# Mutating a nanobody against the tRNA methyltransferase TrmO

A tyrosine on a β-strand is the only aromatic residue at this site on TrmO, a tRNA methyltransferase from the TACK group of archaea. Around it lie several isoleucines and many charged side chains. Every structure and binding outcome below is a computational prediction, and none comes from an experiment.

Target: MSGVYEIRIKPIGVVRRKEVATYSLDILRMKEAYIEIFKDYRDAMYRIEDNKLLWILWYSHLAEHPKNFIIYPRGDKRRGKKGIFSTRSPSRPNNIMLSLVKLIKRIDNILIVKGIDAYDGSPVIDIKPYSNDLDNPEKVMNL

Starting nanobody: EVQLVESGGGLVQAGGSLRLSCVASGIIVGEHYMAWYRQPPGNERDWVATILDEFPFYADSVKGRFTVSRDNAKNTLYLQMNSLEPEDTATYYCWDINDDIWGQGTLVTVSS

Folding the sequences together gives this model.
Amino acid sequence: MSGVYEIRIKPIGVVRRKEVATYSLDILRMKEAYIEIFKDYRDAMYRIEDNKLLWILWYSHLAEHPKNFIIYPRGDKRRGKKGIFSTRSPSRPNNIMLSLVKLIKRIDNILIVKGIDAYDGSPVIDIKPYSNDLDNPEKVMNL
Amino acid sequence: EVQLVESGGGLVQAGGSLRLSCVASGIIVGEHYMAWYRQPPGNERDWVATILDEFPFYADSVKGRFTVSRDNAKNTLYLQMNSLEPEDTATYYCWDINDDIWGQGTLVTVSS
């Protein structure tokens, strides 16, 4: 029995910010942005503000499709080539990006965050709390 | 030092209007996420309105009656309150979300 070749994912929200697409990723990460969670998912936000750190999965909707899966990271030939999966390039097979963010405040269906380098309008796919038991690098390295 | 100073409160009859102002110093209002909250007598602070970049958001209880805006030249956040009801009686606070700084508040009393 063959499996399904496509997986359909719906956005649960959208990243909003005023900084334009020409800003560096470092600038975007240092500035506040907000995530507007679609009101159909409001119940999923119950007690989300108890978390200081969140993982945000978002879609890099402005990135070009990769022409090759071996690339120069950040376009920098000095770094040597890497496979896309050894990079955090937004140009990747499924455009899924991962950001660890500080949750500054929750107001209704709005999450105000710091640490996301997504452009304005980037669809949010999912949110998970940071878990020290699951995500702590020291614990993972000692498995 | 960041300071927020609210003004424009007072006594108004039901159905009336008021415009609250929040003058900021130490920040540029247009570069920050800003909000209005209110504290009815004997109650906790309730969210009223938020302006994030250029986009306003409102609590259901005030939607259609209140408008949040700002004037960057005057470094001032506004709350236009129309069709006021006695339930709107509260001390209204301006909040700089980015810095977690509150103003001292301005009292609005809506009489029957």

Numbering runs sequentially along each chain, without an antibody scheme. Each mutation is made in the nanobody and compared with the incumbent, the best design so far.

## 1. Tyr58Arg

Tyr58Arg leaves predicted binding about the same. Neither side chain makes lasting contact with TrmO from this CDR2 position, so the new charge has no evident partner. The starting design remains the incumbent.

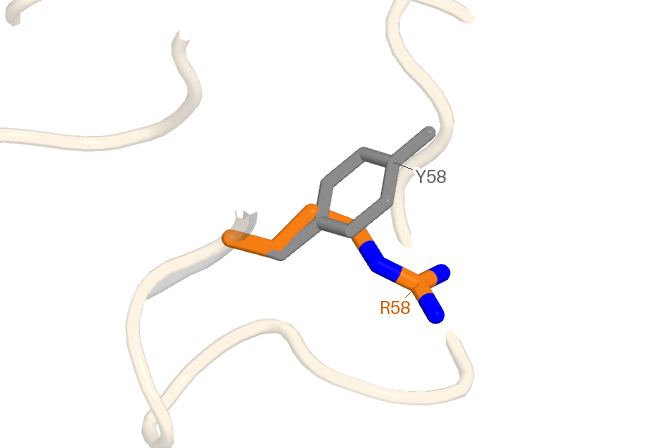
Tyr58Arg, with no target residue near enough to draw; close-ups show the old side chain in gray, the new one in orange and target residues in blue. Here and below, any dashes link polar atoms that lie close in one sampled model; a bond that most other predictions lack is treated as absent in the text.

## 2. Leu52Arg

Leu52Arg is predicted to diminish binding sharply. In CDR2, Leu52 rests against the target's Tyr34, whereas the mutant has no reliable placement on TrmO. A long, charged side chain probably suits this small nonpolar contact poorly.

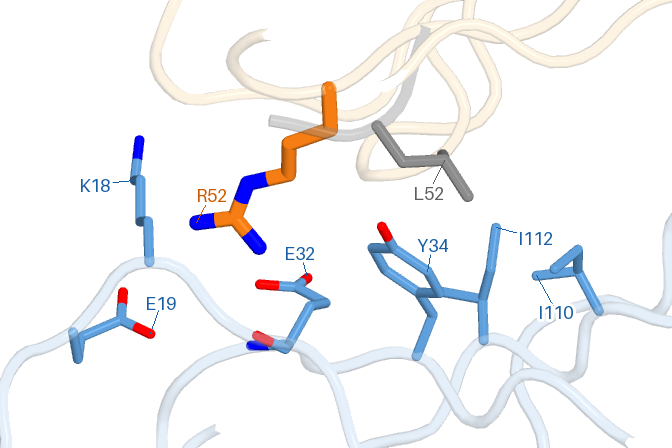
Leu52Arg laid onto the earlier pose, with target residues including Glu32, Tyr34 and Ile112.

## 3. Leu52Trp

With Leu52Trp, the modelled interface deteriorates severely, and no convincing complex emerges. Tryptophan is hydrophobic but much bulkier than leucine, which suggests that room beside the target's Tyr34 is limited. Leu52 stays.

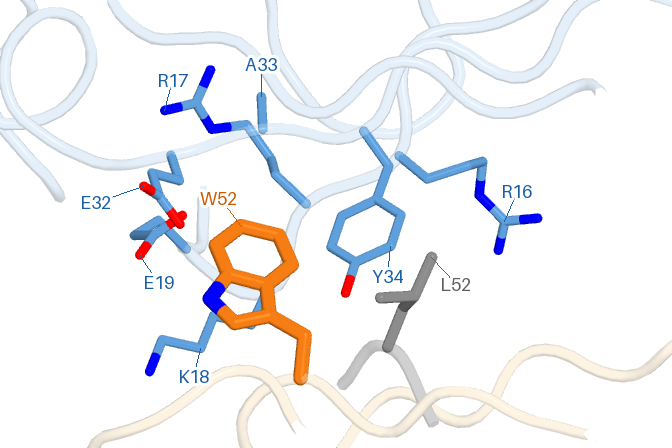
Leu52Trp, with target residues including Lys18, Glu32 and Tyr34.

## 4. Phe57Ser

Phe57Ser is predicted to diminish binding greatly. This CDR2 ring lies against the target's Tyr34, Glu36 and Ile110, bridging neighbouring strands. Small, polar serine could cover little of that surface, which may be why the mutant finds no dependable pose.

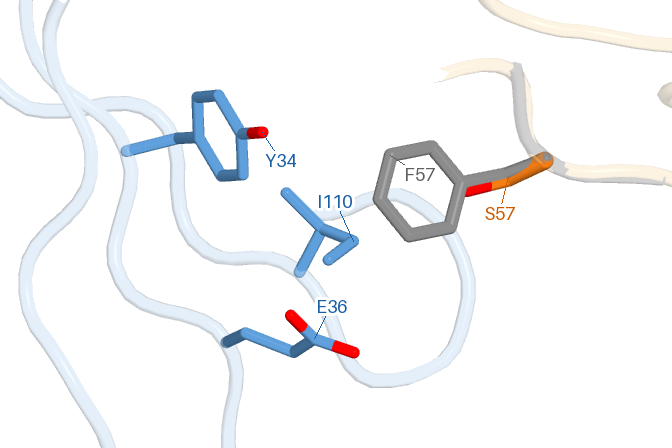
Phe57Ser laid onto the earlier pose, beside target Tyr34, Glu36 and Ile110.

## 5. Asp53Asn

The modelled interface holds roughly level with Asp53Asn. Asp53 in CDR2 leans on the target's Lys18 and hydrogen-bonds to its backbone. Asparagine keeps the packing but loses the bond, so neither that bond nor the charge seems essential here. The incumbent keeps its aspartate.

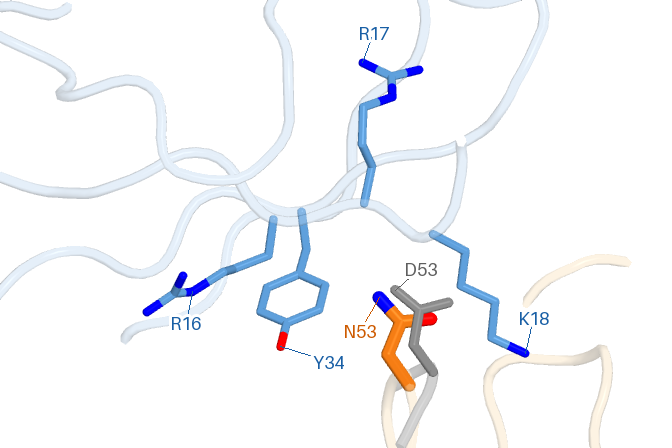
Asp53Asn, with target Arg16, Arg17, Lys18 and Tyr34.

## 6. Phe55Leu

Phe55Leu is predicted to boost binding. The CDR2 phenylalanine only grazes the target's Tyr34, while leucine settles against Arg16, Arg17 and Tyr34 as the pose shifts. Arginine has a hydrocarbon stem, so it can make a reasonable neighbour for an aliphatic side chain.

The nanobody's Tyr33 gains hydrogen bonds to target Glu32 and Tyr34, and framework Trp47 reaches target Ile110. Nanobody Lys63 no longer sits near the like-charged target Lys39, although Ile97 in CDR3 loses touch with target Ile112. The benefit may come from this whole reseating. The mutant becomes the incumbent.

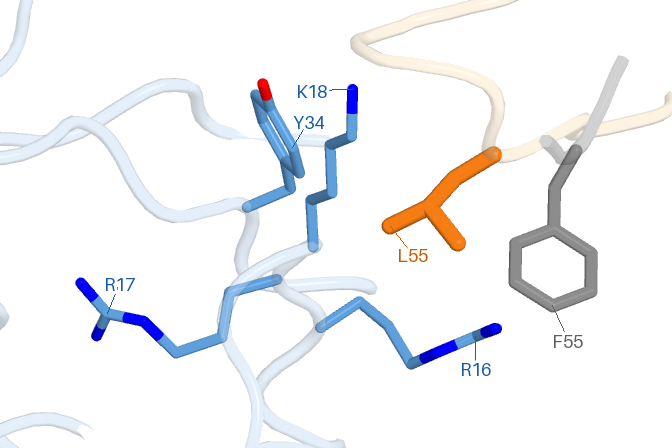
Phe55Leu, with target Arg16, Arg17, Lys18 and Tyr34.

## 7. Ile28Asn

Ile28Asn makes little difference to predicted binding. This CDR1 position has no persistent target contact with either residue, consistent with its tolerating a polar replacement. The mutation is not kept.

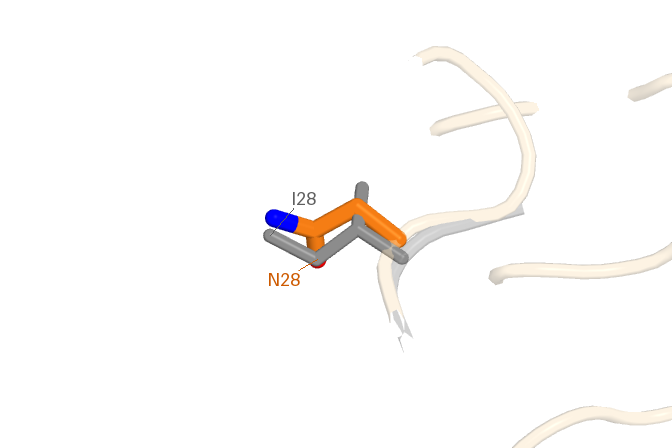
Ile28Asn, with no target residue close enough to draw.

## 8. Tyr33Trp

The modelled interface deteriorates badly with Tyr33Trp. In the incumbent, this CDR1 tyrosine hydrogen-bonds to the target's Glu32 and Tyr34 and nestles against both, along with Ile112. The mutant cannot be placed with confidence. Tryptophan is larger and lacks the hydroxyl, and either difference could be responsible.

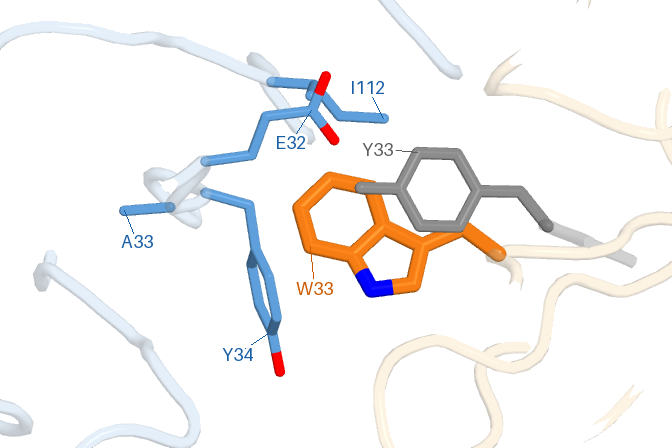
Tyr33Trp, with target Glu32, Ala33, Tyr34 and Ile112.

## 9. Phe57Trp

Phe57Trp is predicted to diminish binding steeply. Phe57 now touches the target's Arg16 as well as Tyr34, Glu36 and Ile110, but the tryptophan version yields no trustworthy pose. Given the serine result too, the position seems to need a particular size and shape, which aromatic character alone does not supply.

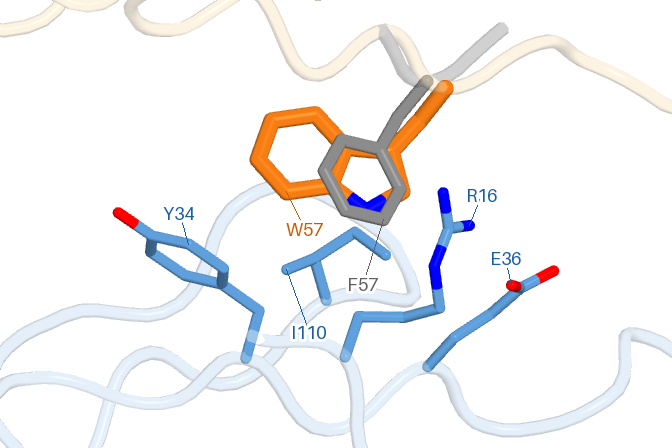
Phe57Trp, with target Arg16, Tyr34, Glu36 and Ile110.

## 10. Glu54Ile

Glu54Ile makes the modelled interface deteriorate drastically, leaving no credible complex. Glu54 has no stable target contact to lose, so the contacts do not explain this. A β-branched residue might distort the CDR2 turn, or the negative charge might help near the target's basic residues. Glu54 stays.

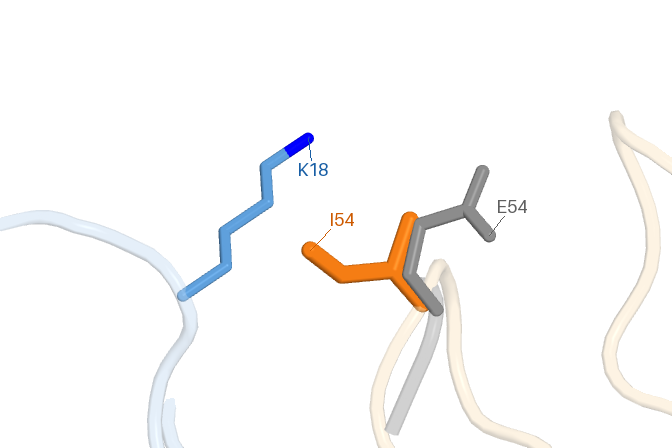
Glu54Ile, with target Lys18.

## 11. Phe57Gly

A large drop in binding is predicted for Phe57Gly, and its placement is again uncertain. Glycine removes the ring that covers target Arg16, Tyr34, Glu36 and Ile110, and may also loosen the backbone. Phenylalanine remains, having outperformed both smaller and larger replacements.

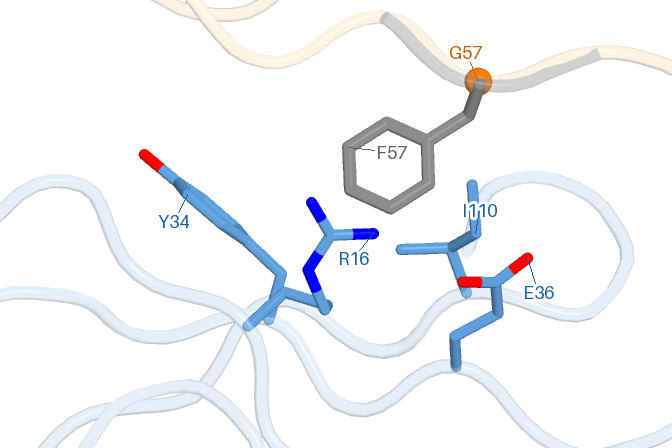
Phe57Gly laid onto the earlier pose, beside target Arg16, Tyr34, Glu36 and Ile110.

## 12. Tyr58Arg

Made on the Leu55 background, Tyr58Arg is predicted to boost binding. Position 58 still has no regular contact with TrmO, and the changes appear elsewhere. The nanobody's Tyr33 gives up its hydrogen bond and packing with target Tyr34 and instead meets Ile104 and Lys105, while Trp47 loses target Ile110.

The effect is presumably indirect, and these exchanges do not clearly account for it. Since the same mutation was neutral in the starting design, its value appears to depend on context. The incumbent now carries Phe55Leu/Tyr58Arg.

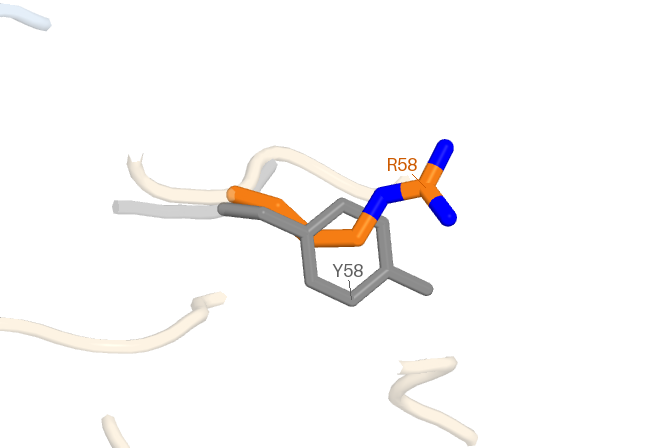
Tyr58Arg, with no target residue within drawing range.

## 13. Ile97Val

The modelled interface improves with Ile97Val. Valine keeps this CDR3 position against the target's Lys105 and Ile107, and the nanobody's Trp47 regains target Ile110. Trimming one carbon may let the surfaces sit closer while preserving a branched, nonpolar contact. Val97 joins the incumbent.

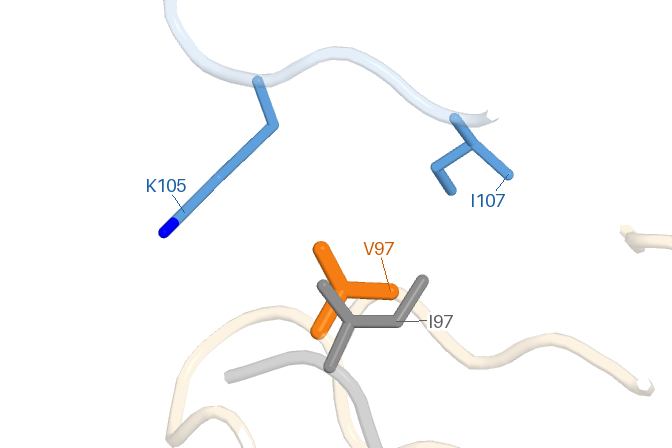
Ile97Val, with target Lys105 and Ile107.

## 14. Leu52Ile

Leu52Ile is predicted to diminish binding. Both isomers touch the target's Tyr34 and Ile112, but the mutant's Tyr33 loses contact with target Ile104. Branching nearer the backbone may disturb the neighbouring packing. The penalty is milder than with arginine or tryptophan, but leucine is retained.

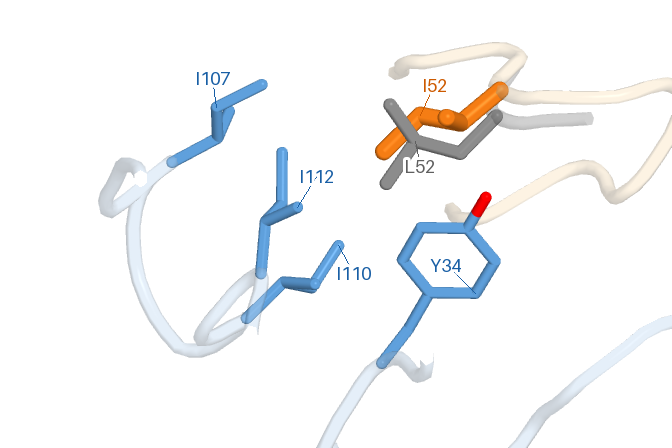
Leu52Ile, with target Tyr34, Ile107, Ile110 and Ile112.

## 15. Tyr33Ile

With Tyr33Ile, the modelled interface deteriorates substantially. Tyrosine hydrogen-bonds to target Glu32 and lies against it, Ile104, Lys105 and Ile112, whereas isoleucine merely brushes Ile107 and Ile112. The nanobody's Thr50 also loses target Ile107, and its Asp53 ends up near the like-charged Glu32. Taken with the tryptophan result, this suggests a need for tyrosine's combination of flat shape, reach and polar tip.

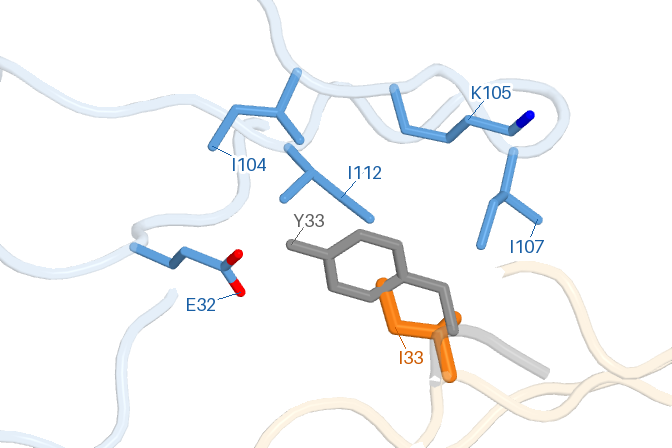
Tyr33Ile, with target Glu32, Ile104, Lys105, Ile107 and Ile112.

## 16. Leu55Phe

The reversion Leu55Phe is predicted to diminish binding. Phenylalanine keeps leucine's target partners, Arg16, Arg17 and Tyr34, and adds Lys18. The nanobody's Asp53 also moves clear of the like-charged target Glu19. However, its Phe57 loses the target's Tyr34, which suggests that the larger residue gains contacts at the expense of a more valuable one nearby. Leu55 stays.

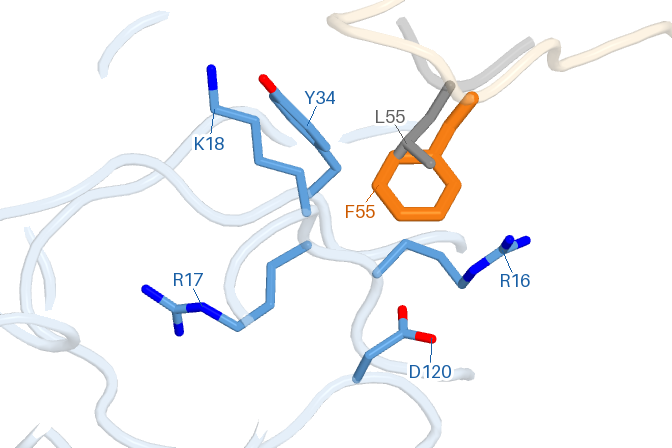
Leu55Phe, with target residues including Arg16, Arg17, Lys18 and Tyr34.

## What the predictions favor

The best design overall is Phe55Leu/Tyr58Arg/Ile97Val. It has a confidently modelled interface and is predicted to bind far better than the starting nanobody.

Final nanobody: EVQLVESGGGLVQAGGSLRLSCVASGIIVGEHYMAWYRQPPGNERDWVATILDELPFRADSVKGRFTVSRDNAKNTLYLQMNSLEPEDTATYYCWDVNDDIWGQGTLVTVSS

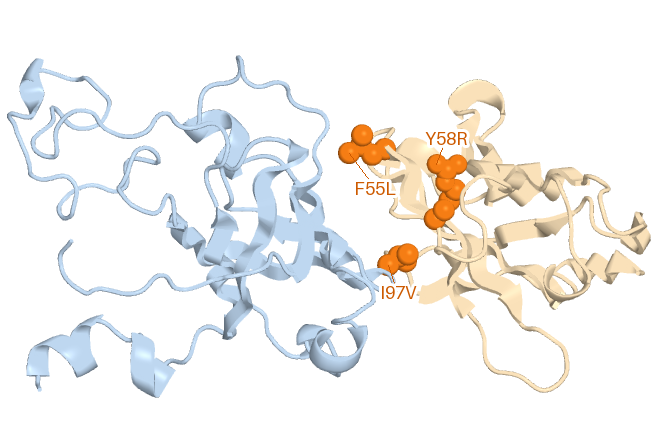
The final complex, with the target in pale blue, the nanobody in pale orange and the side chains of Leu55, Arg58 and Val97 as orange spheres.

The predictions favor closely fitted nonpolar side chains around the target's Tyr34, supplied by the nanobody's Leu52, Leu55 and Phe57. Nanobody Tyr33 links a hydrogen bond with target Glu32 to packing against Ile104, Lys105 and Ile112. A compact Val97 suits the target's Lys105 and Ile107, while Trp47 and Thr50, neither of which was varied, help cover the isoleucine patch.

At the polar edge, nanobody Asp53 ends up in a salt bridge with target Lys18, though it also lies near Glu19, and asparagine did about as well in the starting design. Arg58 helps in the Leu55 background without steadily touching the target, and Glu54 is worth keeping although it too lacks a lasting contact.

The changes to avoid in the nanobody are tryptophan at 33, 52 or 57, arginine at 52, very small residues at 57, isoleucine at 33, 52 or 54, and phenylalanine at 55. In these models, the site favors matching shape over added bulk.